# Reading an antibody interface on a Hahella peptidase, replacement by replacement

An arginine near the target's N-terminus stands out at this site: the starting antibody meets it with both a salt bridge and backbone hydrogen bonds. The target is a peptidase C58 YopT-type domain-containing protein from Hahella, possibly just one domain of it, and the binder is an Fv. All structures and binding effects here are computed, not measured, and may be mistaken.

Target sequence: MIIRRIAEFDQTVAMSGLAGRSQAASEGACHNFTINWLSLMFQDNGDITRARQRMAKLGVRSGAGNPVLQKAFGDRWDEGGNAYKQADKLMIQIRGLKEVALLKDYSHFSQRWLESTLMSPQYAGYIYSFWFPMKVVGADGAHTIGFFRSISGRQGQVVPNDATIVVFDPNYGEFHVPEAEFHKWFRKFRTYYGGTVASHMVKCVAPS

Starting Fv: VH: QVQLQESGAEVMKPGASVKISCKATGYTFTAYIMEWVKQRPGHGLEWIGEIDPYLDNAYYNEKFKGKATFTADTSSNTAYMQLSSLTSEDSAVYYCARRLDQERYWGQGTTLTVSS VL: DIELTQSPATLSVTPGDSVSLSCRASQSIGTDLHWYQQKSHESPRLLIKYANELMSGIPSRFSGSGSGTDFTLSINSVETEDFGMYFCQQSKQFPWTFGGGTKLEIK

H: and L: mark the antibody's heavy and light chains, and unprefixed residues belong to the target. Numbering is sequential along each chain. Each candidate is built on the best design so far and compared with it.

## H:I33L/H:L100Y

H:I33 in CDR-H1 and H:L100 in CDR-H3 both rest against E8. The candidate ranks higher, and both replacements carry forward.

H:L33 adds contact with R5 and a backbone hydrogen bond to E8. H:Y100 stretches across E8, F9, D10 and V13 and hydrogen-bonds to the D10 backbone. The ring's longer reach probably helps, though either replacement could contribute.

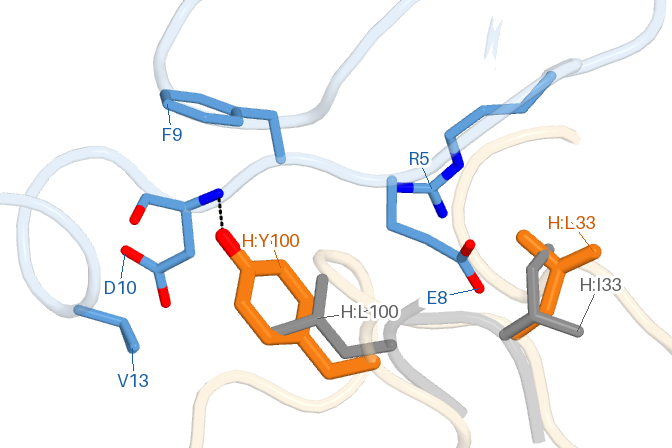
H:I33L/H:L100Y beside R5, E8, F9, D10 and V13, with old side chains gray, new ones orange and target residues blue. In every panel, a dashed line is a polar contact in that particular model; some don't hold up in repeat predictions, and the text doesn't count them.

## H:T30I

In CDR-H1, H:T30 touches Y192 and hydrogen-bonds to R5 through its backbone. With isoleucine, the design ranks higher and becomes the best so far.

The backbone bond survives, and the side chain now meets Y172 as well as Y192. A larger hydrocarbon group plausibly suits these aromatic neighbors. Elsewhere, L:D32 gains a hydrogen bond to Q53.

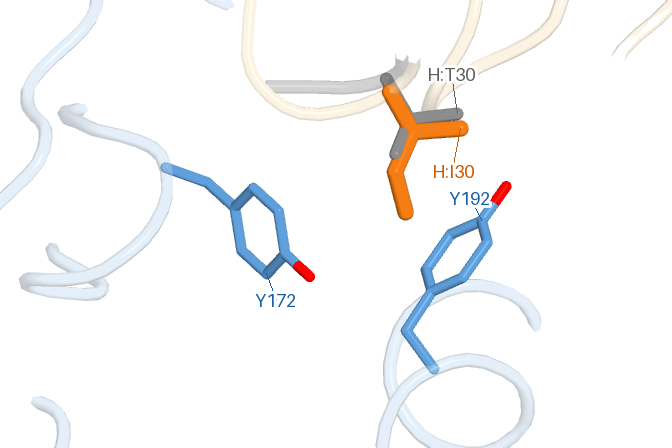
H:T30I with Y172 and Y192.

## H:Y59W

H:Y59 in CDR-H2 lies against R4 and hydrogen-bonds to the I3 backbone. The ranking is about the same, so tyrosine stays.

Tryptophan touches I2 and R4 but loses the hydrogen bond. The L:D32 bond to Q53 and the L:F94 contact with R4 also go. The broader ring may roughly offset these losses.

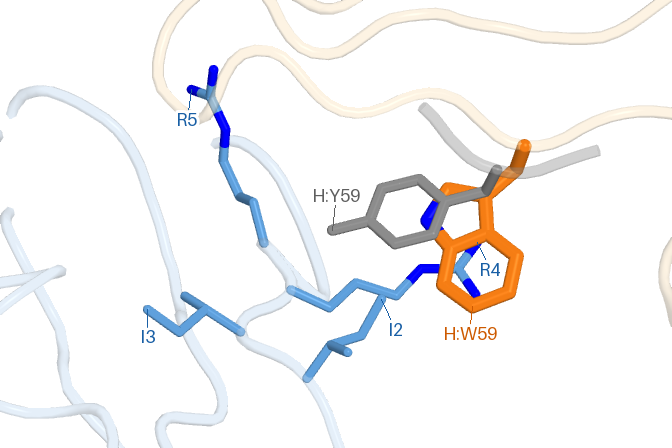
H:Y59W with I2, I3, R4 and R5.

## H:L55A

H:L55, also in CDR-H2, nestles against I3, R4 and F175. The alanine candidate ranks lower and is dropped.

Only the I3 contact remains. H:Y54 picks up W185 and H:N57 picks up I2, but these apparently cannot make up for leucine's nonpolar bulk.

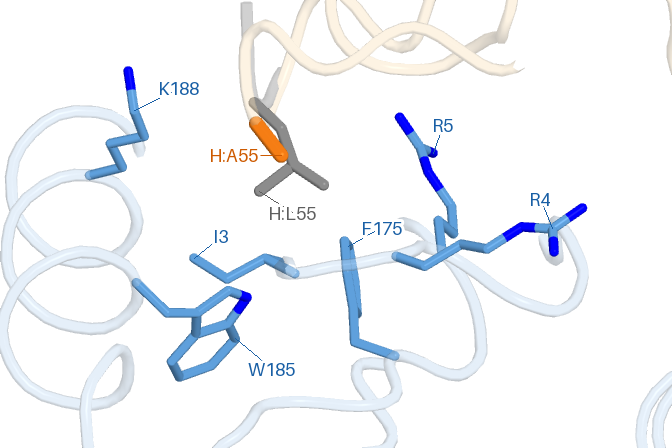
H:L55A with I3, R4, F175 and nearby residues.

## H:Y54S/H:Y100F

H:Y54 in CDR-H2 sits among Y172, F175 and Y192, with a backbone hydrogen bond to Y192. H:Y100 covers E8, F9, D10 and V13 and bonds to the D10 backbone. This pair ranks far lower, so both tyrosines stay.

No reliable binding pose emerges, leaving no new contacts to read. Serine removes a ring from an aromatic cluster and phenylalanine removes a hydroxyl, but their costs cannot be separated here.

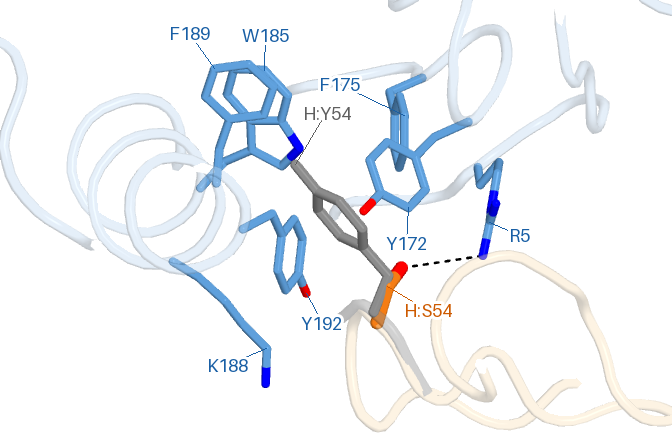
H:Y54S with Y172, F175, Y192 and their neighbors.

## H:Y100K

Here H:Y100 alone changes, trading the ring that spans E8 to V13 for a positive charge. The result ranks lower and is set aside.

Lysine only grazes V13 and forms no salt bridge with E8 or D10, while H:Y32 loses its hydrogen bond to D10. This position seems to need a broad surface more than a complementary charge.

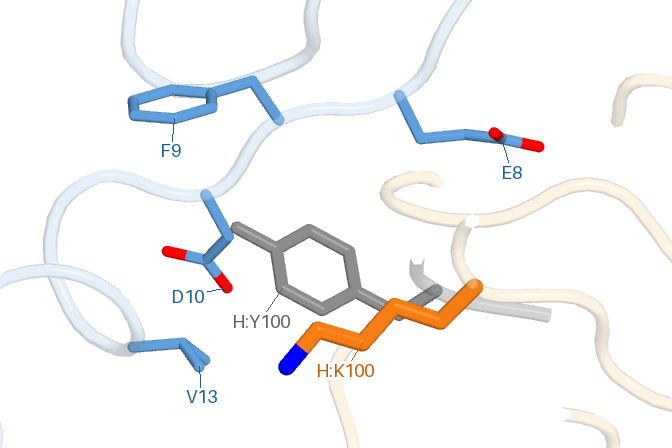
H:Y100K with E8, F9, D10 and V13.

## H:L55S/H:Y59P

H:L55 contacts I3, R4 and F175, while H:Y59 contacts R4 and the I3 backbone. Replacing both gives a candidate that ranks far lower, and neither change is kept.

Serine merely brushes I3 and K188, and proline hardly reaches R4. The H:E50 salt bridge to R4 and the H:N57 bond to the I3 backbone disappear too. Lost bulk, perhaps with backbone strain from proline, likely loosens the hold on the N-terminal segment.

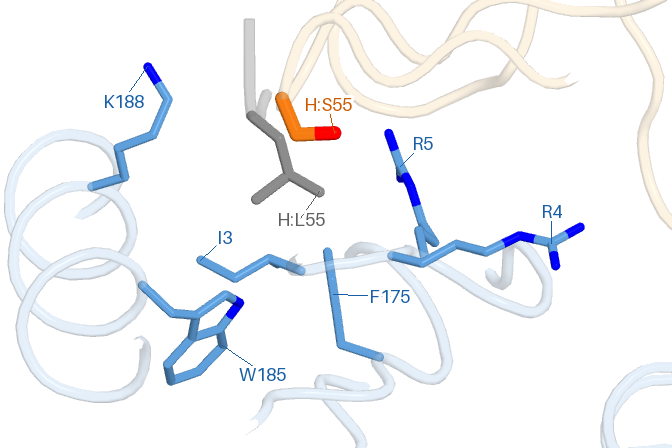
H:L55S with I3, R4, F175 and K188.

## H:Y54N

This replacement puts a small amide where H:Y54 meets Y172, F175 and Y192. It ranks far lower and is discarded.

The complex cannot be modelled with confidence. Since nothing else changes, the tyrosine evidently matters, probably because its ring fills space among the target's aromatics.

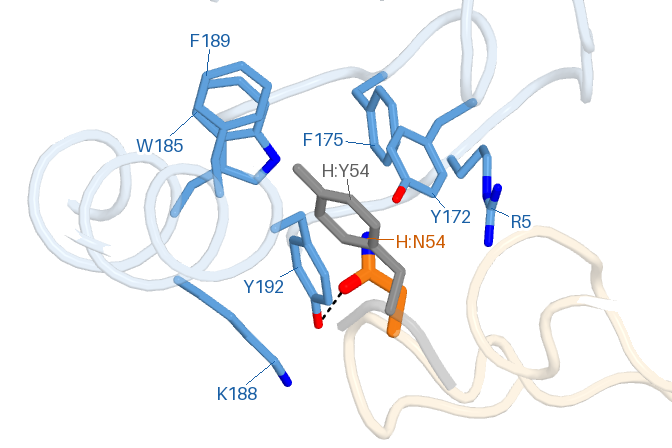
H:Y54N with Y172, F175, Y192 and surrounding residues.

## H:L55R/H:Y59F

The leucine against I3, R4 and F175 becomes arginine, and H:Y59, which touches R4 and bonds to I3, loses its hydroxyl. Together they rank far lower, leaving the best design unchanged.

There is no trustworthy pose. A positive charge in a largely nonpolar spot near R4 and K188 is a plausible problem, but H:Y59F may contribute.

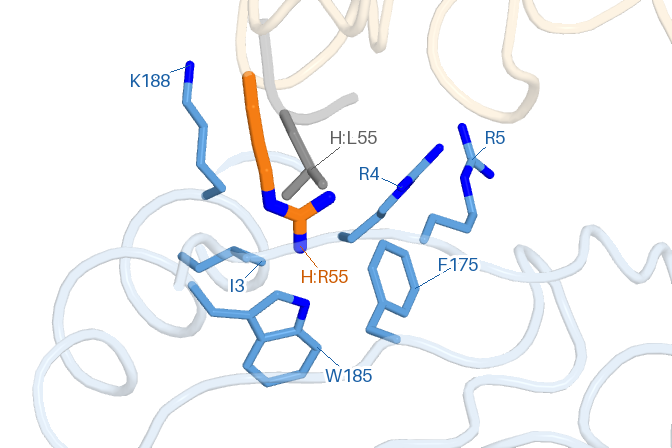
H:L55R laid onto the earlier design's pose, with I3, R4, F175 and K188.

## H:A31K/L:F94Y

H:A31 in CDR-H1 touches Y172 and makes a backbone hydrogen bond to R5. L:F94 in CDR-L3 leans on R4. The candidate ranks higher, and both replacements are adopted.

H:K31 keeps alanine's contacts and reaches D10, forming a salt bridge. L:Y94 still leans on R4. The new charge pair is the likelier explanation, although it is not tested alone.

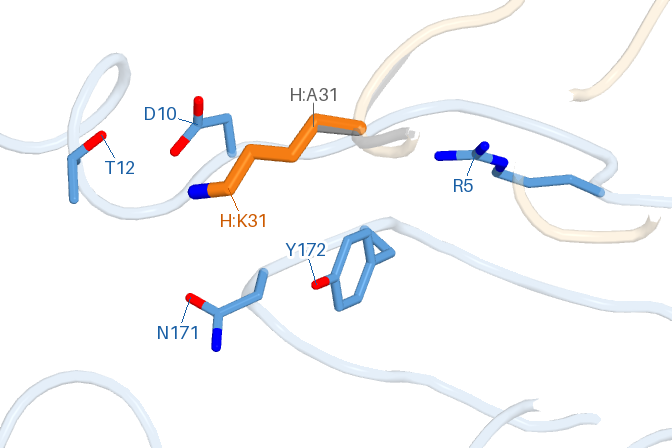
H:A31K with R5, D10, N171 and Y172.

## H:K31A/H:Y100L

Two starting residues return, displacing H:K31, which pairs with D10, and H:Y100, which covers E8, F9 and V13 and bonds to the D10 backbone. The double reversion ranks lower and goes no further.

Alanine retains R5 and Y172 but loses D10, and leucine makes only glancing contact with V13. Giving up both links to D10 probably hurts.

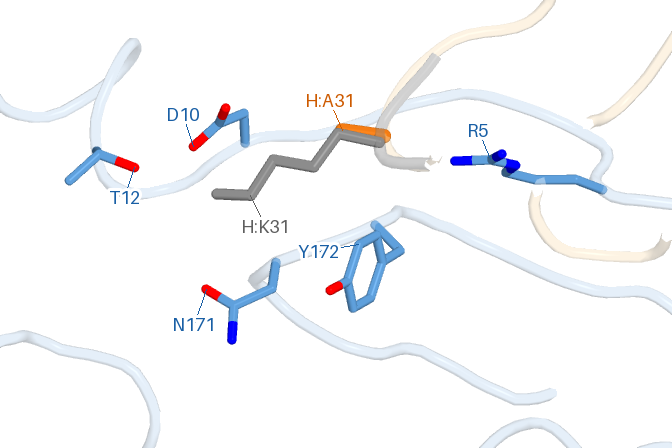
H:K31A with R5, D10, N171 and Y172.

## H:Y54N/L:Y94R

H:Y54 occupies the cluster of Y172, F175 and Y192, and L:Y94 touches R4. This combination ranks lower and is not retained.

This time asparagine can be placed, but it keeps only its contact and backbone bond with Y192. L:R94 finds no lasting partner. H:L55 gains R5, while H:K31 sits less closely against D10 and the H:E50 bridge to R4 breaks. The missing ring is again the likely cost. Why the drop is milder than for H:Y54N alone is unclear, and the background differs.

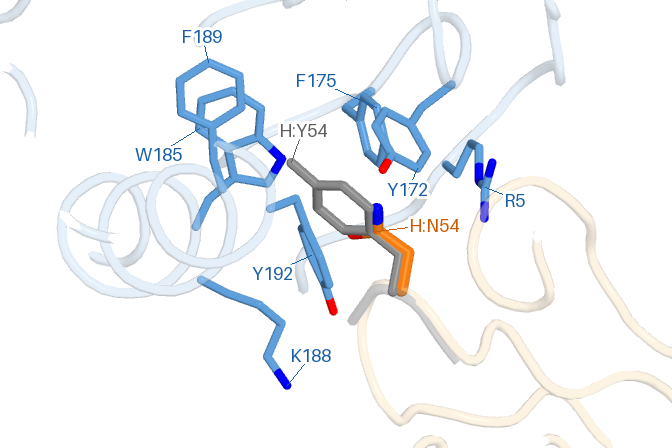
H:Y54N with Y172, F175, Y192 and adjacent residues.

## H:Y32L/L:S91R/L:Y94R

H:Y32 in CDR-H1 touches and hydrogen-bonds to D10. In CDR-L3, L:S91 has no consistent target contact and L:Y94 touches R4. The trio ranks higher, and all three carry forward.

H:L32 now rests on E8. L:R91 lies along R52 and makes a backbone hydrogen bond to it despite their like charges, and L:D32 forms a salt bridge with R52. H:K31 gains a bond to the N171 backbone, and the H:A58 backbone bonds to R4. L:R94 stays off the target, and the H:E50 bridge is lost. The added bonds plausibly outweigh the losses, but no single replacement can be credited.

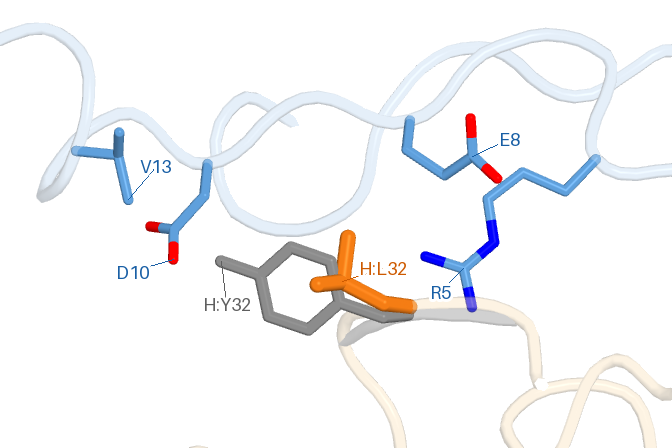
H:Y32L with R5, E8, D10 and V13.

## H:K31S/H:L33I

H:K31 engages R5, D10, N171 and Y172, while H:L33 touches R5 and E8. The candidate ranks lower, so lysine and leucine remain.

Serine keeps R5 and Y172 but loses D10 and N171, and isoleucine touches only E8. The H:A58 bond to R4 also goes, and H:Y100 sits less closely against D10. Shorter reach at position 31 and different branching at 33 may both matter.

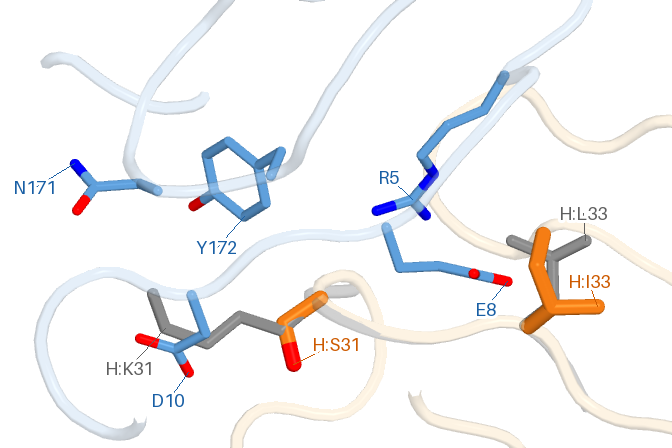
H:K31S/H:L33I with R5, E8, D10, N171 and Y172.

## What this target wants

The overall best carries H:T30I/H:A31K/H:Y32L/H:I33L/H:L100Y/L:S91R/L:F94R. It ranks far higher than the start, with a confidently predicted interface.

Final Fv: VH: QVQLQESGAEVMKPGASVKISCKATGYTFIKLLMEWVKQRPGHGLEWIGEIDPYLDNAYYNEKFKGKATFTADTSSNTAYMQLSSLTSEDSAVYYCARRYDQERYWGQGTTLTVSS VL: DIELTQSPATLSVTPGDSVSLSCRASQSIGTDLHWYQQKSHESPRLLIKYANELMSGIPSRFSGSGSGTDFTLSINSVETEDFGMYFCQQRKQRPWTFGGGTKLEIK

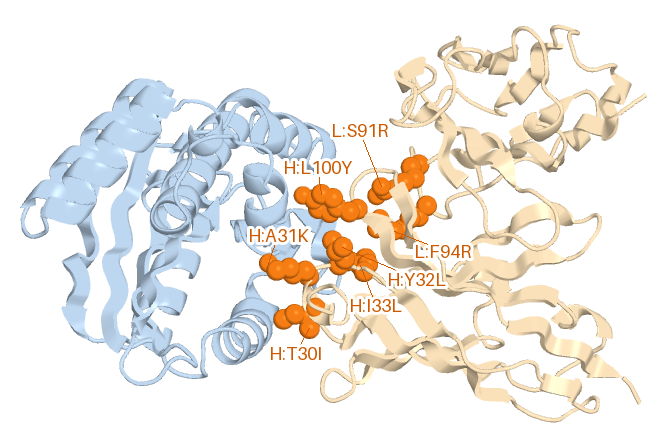
The whole final complex, with the target pale blue, the binder pale orange and side chains that differ from the start as orange spheres.

The predictions favor aromatic and nonpolar bulk around Y172, F175 and Y192: tyrosine at H:54, leucine at H:55 and isoleucine at H:30. They also favor tyrosine at H:100, spanning E8 to V13. At H:59, tyrosine and tryptophan fare similarly beside R4.

The modelled salt bridges pair H:D52 with R5, H:R99 with E8, H:K31 with D10 and L:D32 with R52, though of these binder positions only H:31 is varied. Lysine there, leucines at H:32 and H:33, and arginines at L:91 and L:94 are supported only in combinations.

For predicted binding, avoid small side chains at H:54 and H:55, be wary of arginine at H:55 or proline at H:59, and do not swap the H:100 ring for lysine just because acidic residues are nearby.